Interviewer: A tyrosine in a loop stands out at this site, alongside aliphatic side chains and several glycines. The target is a bacterial DUF1287 domain-containing protein: MITMSRYCRLITSLLLAMTSIAASATTPEQLVRDAAKQIGVTLTYDPSYRRLDYPNGDAPRNTGVCTDVVIRAYRDAYGFDLQRAVHEDMRKHFSRYPKNWGLRGPDRNIDHRRVPNLMRFLQRQGASLTVSKDAADYQTGDIVTWNLGGGITHIGLVDSGFVPGTKRPLVIHNIGAGTVREDILFRYTVTGHYRWSPAVSPATDQDSRGLPAPRDAAAQR

The starting minibinder has 65 residues: MKVYPIVVDKAQLEKFEEKLEELKKKGDVKYFRAEGQHSKNHDAFLVFVKNEESEALLKPFSAEE

In silico complex, binder last:
């Protein structure tokens, strides 16, 4: 009788452990493969303000802005909704986000589509890495941000492929010509480097994600 | 085409946009306003230039930091 009780508890523990492992199984390579599916589909750049569905709002996939490359990759690979995640974090912690636009509160149509907000969100998730001039520090699926000049912000994903004959990774991004692979990692000033996997399975509730206490504000400005 | 990111003082905006439309009609540029960029006195653009001559015509409008 006692022996059967121990086996039932052991089986239950193993199933919970397997579930936890499966929830973290999506890889940086899968993130990049799904981002690359935007190539030839997202053909234009359109910075116009849009009202979006909420949650899981998106612009038409034939267009977008630089942040949409990352947002769509996380949706497609992880089933993770950065629109909801960023907006809900801004709703709870608005004072911790950049004030570049003079807004009194969050806007779920655009919060996640602004590079400074994504940078702060990723920092608040503990995803920040050292900004390095060494190509070897940038790995498949990393998020990189840039100053293109004059404070113009940009964002992209580190590809699994390299510039031919080098160890410098290509970047998947949309700077104005739709989603493409391009050698831009060090073409502009790097302002942020992030590595992040959401801890939940597809279509999960954002409230299940614990947010760490804020660290020093190293926000790009 | 090559991307030319440029920030322009609002005081110059009308003349800058006139130049952009002139070059666009010639097929020498394509351009977009940059999303989410805020400066009280500036506007930001992503300009695709066909050649160095078109970039040089736009450079005088740059609000240097």
């Amino acid at each position: 009788m006692i022996t059967m009780s121990r086996y039932c508890r052991l089986i239950t523990s193993l199933l919970l452990a397997m579930t936890s492992i499966a929830a973290s199984a999506t890889t940086p390579e899968q993130l990049v493969r799904d981002a690359a599916k935007q190539i030839g589909v997202t053909l234009t750049y359109d910075p116009s303000y849009r009202r979006l569905d909420y949650p899981n709002g998106d612009a038409p996939r034939n267009t977008g802005v630089c942040t949409d490359v990352v947002i769509r990759a996380y949706r497609d690979a992880y089933g993770f909704d950065l629109q909801r995640a960023v907006h809900e974090d801004m709703r709870k912690h608005f004072s911790r986000y950049p004030k570049n636009w003079g807004l009194r509160g969050p806007d779920r149509n655009i919060d996640h589509r602004r590079v400074p907000n994504l940078m702060r969100f990723l920092q608040r998730q503990g995803a920040s890495l050292t900004v390095s001039k060494d190509a070897a520090d940038y790995q498949t699926g990393d998020i990189v941000t840039w100053n293109l000049g004059g404070g113009i912000t940009h964002i992209g994903l580190v590809d699994s492929g390299f510039v031919p004959g080098t160890k410098r990774p290509l970047v998947i991004h949309n700077i104005g010509a739709g989603t493409v692979r391009e050698d831009i990692l060090f073409r502009y000033t790097v302002t942020g480097h992030y590595r992040w996997s959401p801890a939940v399975s597809p279509a999960t509730d954002q409230d299940s994600r614990g947010l760490p206490a804020p660290r020093d504000a190293a926000a790009q400005r | 085409m090559k991307v030319y990111p440029i920030v322009v003082d609002k005081a110059q905006l009308e003349k800058f946009e006139e130049k952009l439309e002139e070059l666009k009609k010639k097929g020498d540029v394509k351009y977009f306003r940059a999303e989410g960029q805020h400066s009280k006195n500036h506007d930001a653009f992503l300009v695709f230039v066909k050649n160095e001559e078109s970039e040089a015509l736009l450079k005088p409008f740059s609000a240097e930091e």

How do they meet?

Designer: All structures and binding outcomes here are computer predictions, not measurements. The target's tyrosine, Tyr45, lies against the binder's Phe32 and Leu46. Binder residues Val7, Ala34 and Ala44 gather around target Ile152, Pro5 rests on target Leu148, and Val3 and Phe48 meet target Ile175.

Interviewer: The first round pairs V3Y and F48M, in the binder's first and third strands. What happens?

Designer: The pair is predicted to be deleterious. Val3 touches target Ile175, and Phe48 covers both it and Gly176, whereas the variant has no reliable placement. A bulky tyrosine or the loss of the phenylalanine ring could be responsible.

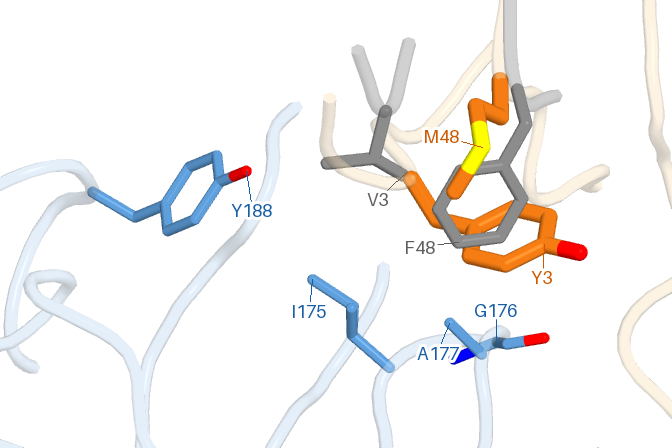
V3Y and F48M on the earlier pose near target Ile175, Gly176 and Tyr188, with old side chains gray, new ones orange and target residues blue. Here and below, any dashes link polar atoms that lie close in one sampled model; a bond that most other predictions lack is treated as absent in the text.

Interviewer: What about R33S, in the second strand?

Designer: It is computed to be unfavorable. Arg33 has no consistent contact with the target, yet with serine the binder's position becomes uncertain. The contacts don't explain this.

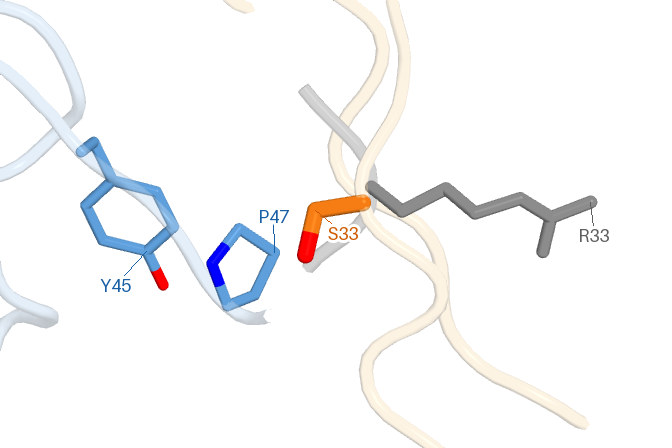
R33S with target Tyr45 and Pro47.

Interviewer: And its neighbor, F32W?

Designer: This is predicted to destabilize the complex. Phe32 sits against target Tyr45, and tryptophan leaves no dependable pose. Both are aromatic, but the larger double ring may not fit.

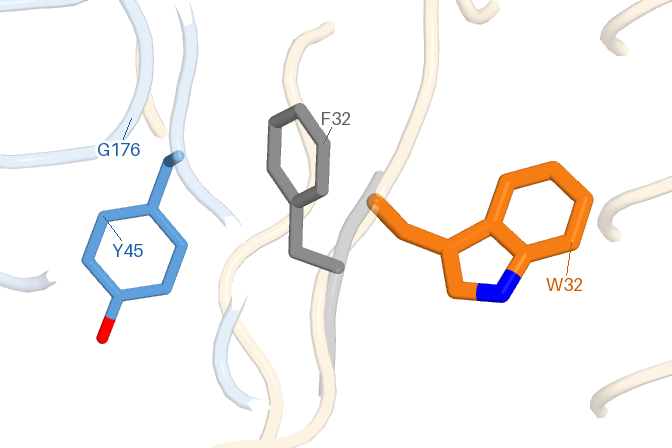
F32W on the earlier pose beside target Tyr45 and Gly176.

Interviewer: How do P5L and L46T, in the first and third strands, fare?

Designer: They are computed to be unfavorable. Pro5 and Leu46 supply nonpolar contact with target Leu148 and Tyr45 respectively, and their replacements give no convincing docking. Either mutation could be the cause.

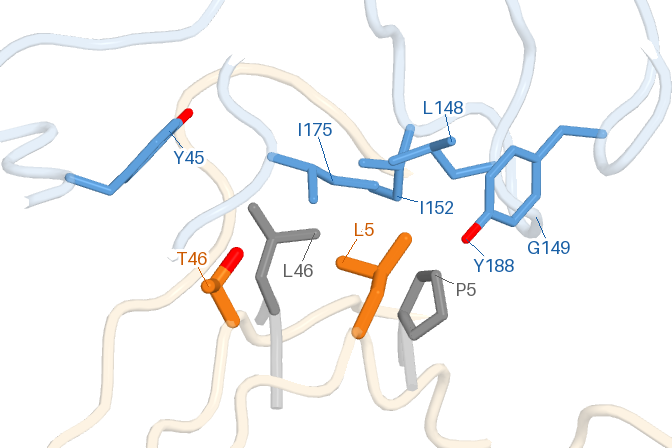
P5L and L46T among target Tyr45, Leu148 and Ile152.

Interviewer: What of A44G with L46K, both in the third strand?

Designer: Together they are predicted to be beneficial, and the variant replaces the start as the running best. Gly44 gives up most of alanine's contact with target Ile152. Lys46 lies against target Tyr45 as leucine does, but adds hydrogen bonds to it and to the backbone of target Ile175. A hydrocarbon stem with a polar tip plausibly suits this spot, though neither mutation is tested alone.

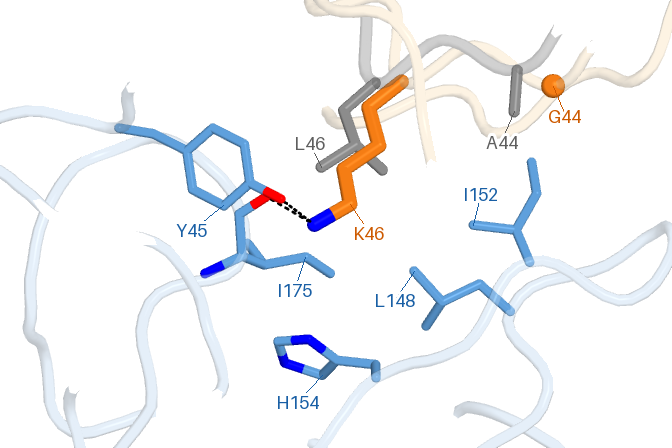
L46K and A44G with target Tyr45, Ile152 and Ile175.

Interviewer: From there, what do P5R and F32H do?

Designer: They are predicted to be strongly deleterious. Pro5 meets target Leu148 and Phe32 spans target Tyr45 and Pro47, but the variant cannot be placed with confidence. Charged or polar replacements may suit these nonpolar contacts poorly.

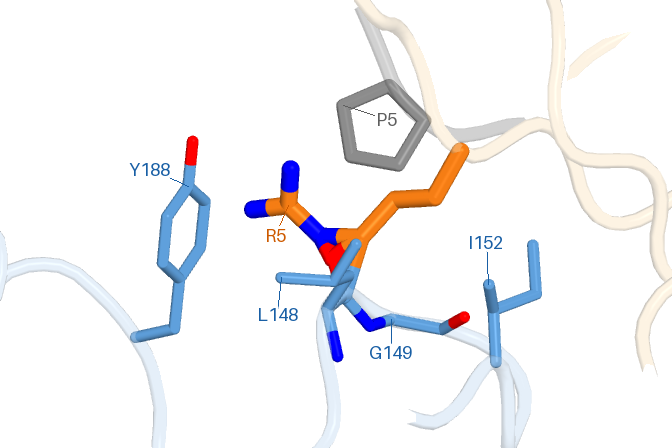
P5R near target Leu148 and Gly149.

Interviewer: Suppose F32H comes with the loop mutation G36N?

Designer: That combination is computed to be unfavorable. His32 keeps the contacts with target Tyr45 and Pro47. While Gly36 only grazes the target, Asn36 hydrogen-bonds through its backbone to target Trp101, bonds to the backbone of target Arg113 and touches Arg114. Binder Lys46 also reaches target Ile152. However, binder Glu35 loses its salt bridge to target Arg114, which may outweigh the gains.

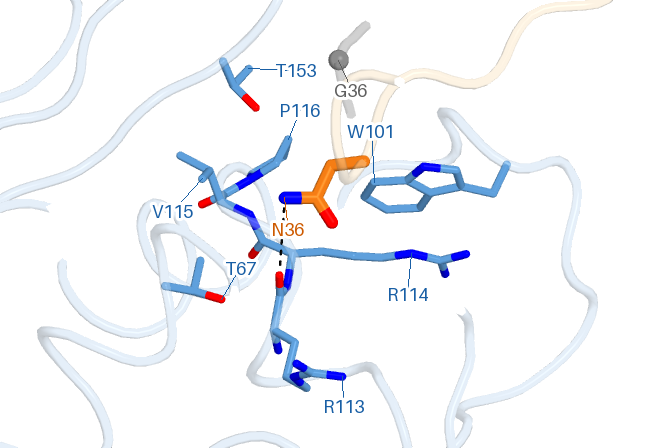
G36N near target Trp101, Arg113 and Arg114, with the old binder overlaid on the new pose.

Interviewer: And F32I with E64F, in a loop near the binder's end?

Designer: They are predicted to destabilize the complex greatly, and no clear pose emerges. They remove both the ring lying on target Tyr45 and Pro47 and the glutamate that hydrogen-bonds to the backbone of target Gly150. Either loss might matter.

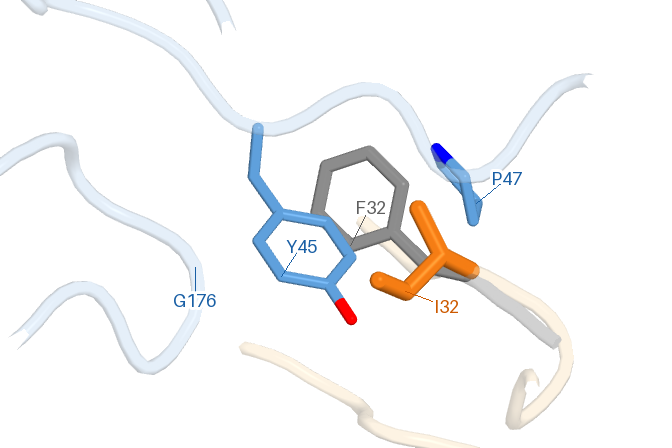
F32I on the earlier pose with target Tyr45, Pro47 and Gly176.

Interviewer: What comes of P5Y and G44D?

Designer: This round is computed to be highly unfavorable, with the docking unresolved. Pro5 rests on target Leu148, and Gly44 just brushes target Ile152. Tyrosine may crowd the first spot, or aspartate may put a charge against nonpolar surface at the second.

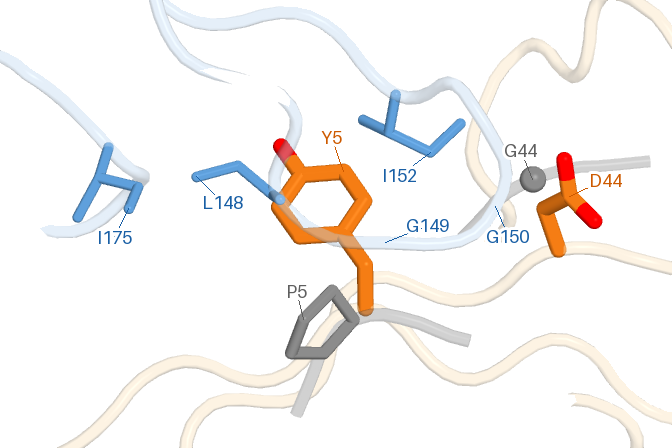
P5Y and G44D near target Leu148 and Ile152.

Interviewer: How about A34M, in a binder loop?

Designer: It is predicted to be deleterious. Methionine touches target Ile152 just as alanine does, while binder Phe48 loses contact with target Ile175. The longer side chain may shift the binder without finding a new partner.

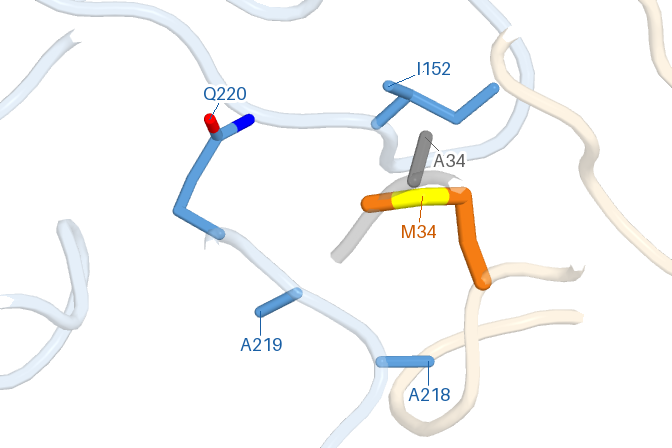
A34M with target Ile152, Ala218, Ala219 and Gln220.

Interviewer: And A34M together with G36H?

Designer: The pair is computed to be unfavorable. Position 34 trades target Ile152 for Tyr45. His36, replacing a glycine that hardly engages, leans on target Trp101 and makes a backbone hydrogen bond to it. As in the round with G36N, the salt bridge from binder Glu35 to target Arg114 disappears, suggesting a cost to replacing this glycine.

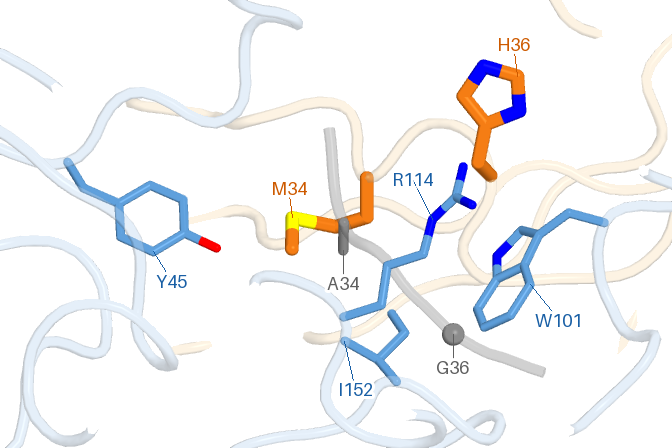
G36H and A34M near target Tyr45, Trp101 and Arg114, with the old binder overlaid on the new pose.

Interviewer: What about V3L with the loop mutation H38I?

Designer: These are predicted to stabilize the complex, and both join the running best. Leu3 settles against target Ile175 and Tyr188, and Ile38 against target Ile152, where valine and histidine only skim. Binder Lys30 gains a hydrogen bond to the backbone of target Gly176, and target Ile152 gains binder Lys46 while losing Val7. Fuller hydrophobic contact probably helps, though the two contributions can't be separated.

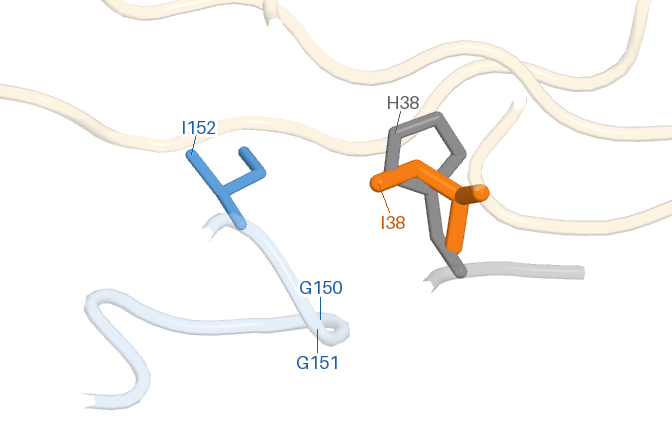
H38I beside target Gly150, Gly151 and Ile152.

Interviewer: How does that design respond to P5Q and E64Q?

Designer: The effect is predicted to be severely deleterious, leaving no trustworthy placement. Glu64 only grazes target Gly150 here, whereas Pro5 sits on target Leu148. Losing proline's compact, rigid ring seems the likelier cause, but that is unproven.

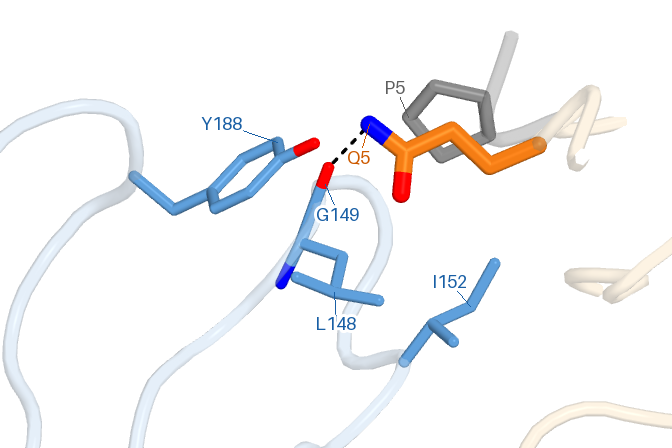
P5Q near target Leu148 and Gly149.

Interviewer: And A34F?

Designer: It is computed to be very unfavorable. Alanine fits against target Ile152, while phenylalanine yields no settled pose. A rigid ring may be too bulky there.

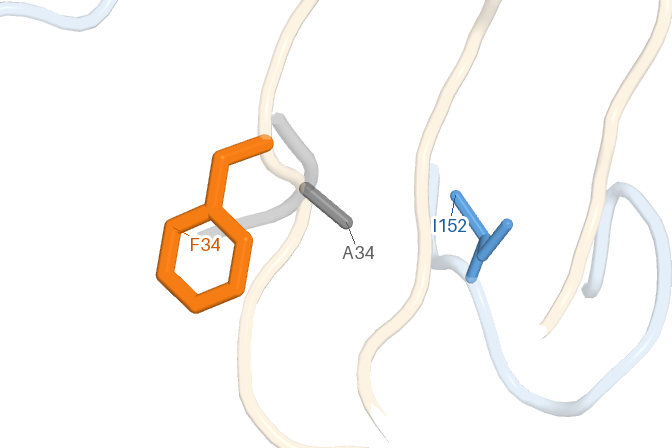
A34F on the earlier pose beside target Ile152.

Interviewer: What does A34M do on this running best?

Designer: Here it is predicted to be beneficial, and it is carried forward. Met34 lies on target Tyr45 rather than alanine's partner Ile152, which binder Val7 regains, although binder Glu35 stops touching target Arg114. The same single mutation is computed to be unfavorable without Leu3 and Ile38, so they may seat the binder in a way that accommodates a flexible methionine.

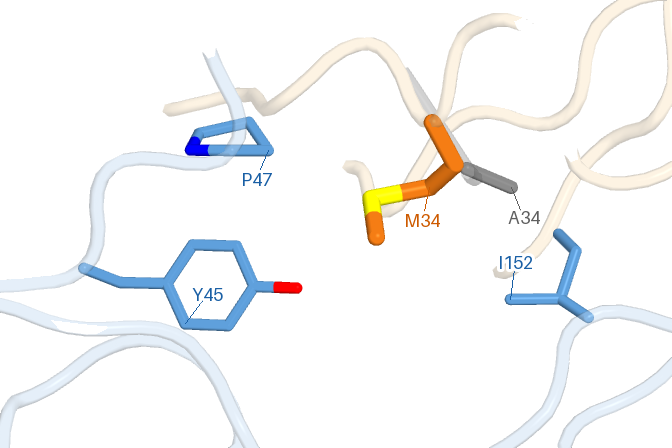
A34M with target Tyr45, Pro47 and Ile152.

Interviewer: What about F45S, in the binder's third strand?

Designer: It is predicted to destabilize the complex sharply. Binder Phe45 scarcely reaches target Ile152, yet serine leaves the docking uncertain. Interface contacts don't account for that, so perhaps the ring supports the binder's own fold.

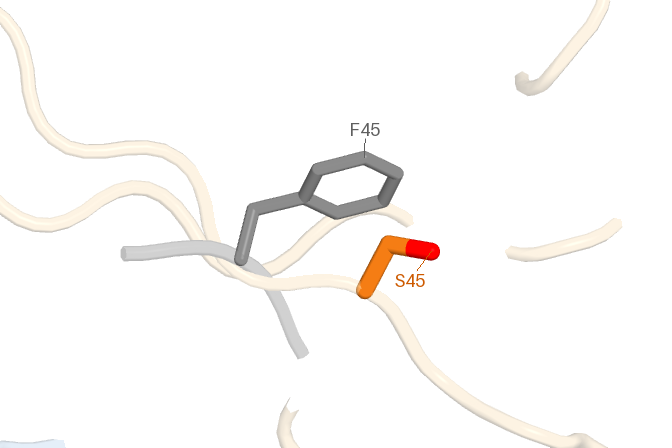
F45S overlaid on the earlier pose.

Interviewer: And F32S?

Designer: That is computed to be strongly unfavorable. Serine still touches target Tyr45 and Pro47 but loses Gly176. Such a small polar group presumably covers much less surface than the phenyl ring.

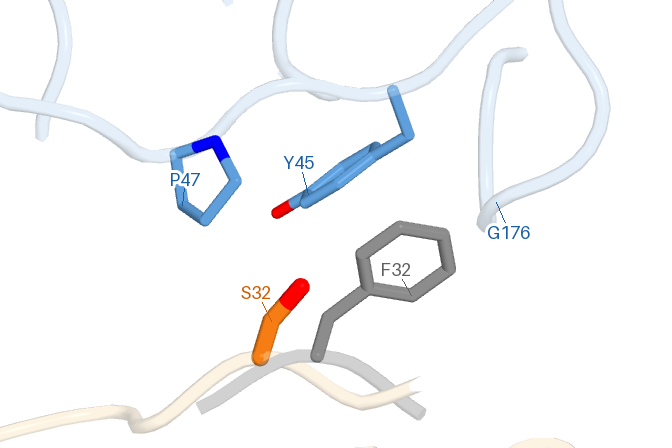
F32S with target Tyr45, Pro47 and Gly176.

Interviewer: How does I38T fare?

Designer: It is predicted to be deleterious. Ile38 nestles against target Gly151 and Ile152, whereas threonine merely brushes target Asn100. Both side chains are branched, so size and hydrophobicity probably make the difference.

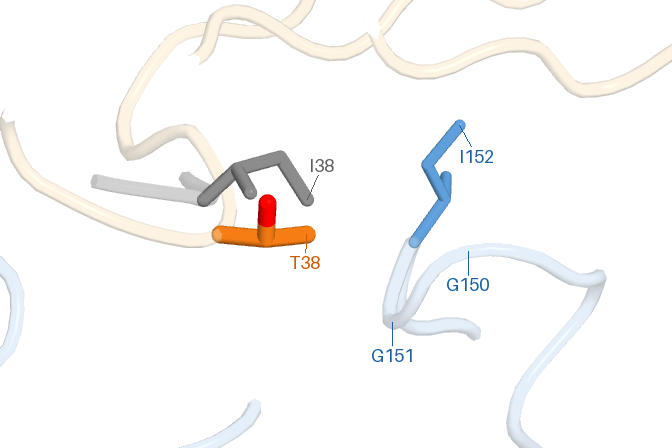
I38T near target Gly150, Gly151 and Ile152.

Interviewer: Which design is best overall?

Designer: The one carrying V3L, A34M, H38I, A44G and L46K, which has a confidently modelled interface and is computed to be far more favorable than the start: MKLYPIVVDKAQLEKFEEKLEELKKKGDVKYFRMEGQISKNHDGFKVFVKNEESEALLKPFSAEE

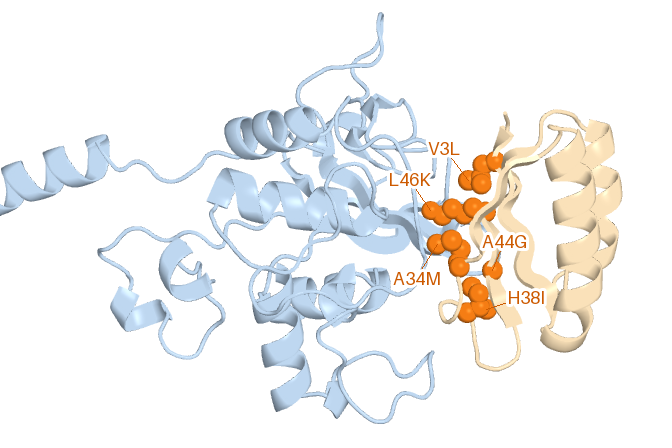
The final complex, with the target pale blue, the binder pale orange and side chains that differ from the start as orange spheres.

Interviewer: So what does this target want from a binder?

Designer: The predictions favor closely fitted nonpolar side chains. Around target Tyr45, they prefer phenylalanine at binder position 32 and methionine at 34, the latter only with Leu3 and Ile38 present. Along the target stretch from Leu148 to Ile152, they favor the binder's Pro5, Val7 and Ile38, while its Leu3 and Phe48 cover target Ile175.

Hydrogen bonds complete the modelled interface, often using the target's backbone. Binder Lys46 bonds to target Tyr45 and the Ile175 backbone, and binder Lys30 and Glu64 reach the backbones of target Gly176 and Gly150 respectively. Binder Gly36 bonds to target Trp101 without needing a side chain.

On the binder, the predictions argue against a larger ring or small polar residue at 32, phenylalanine at 34, threonine at 38, and serine in place of Arg33 or Phe45, even though those two hardly meet the target. They also favor keeping Pro5 and Gly36, although that evidence comes only from paired mutations.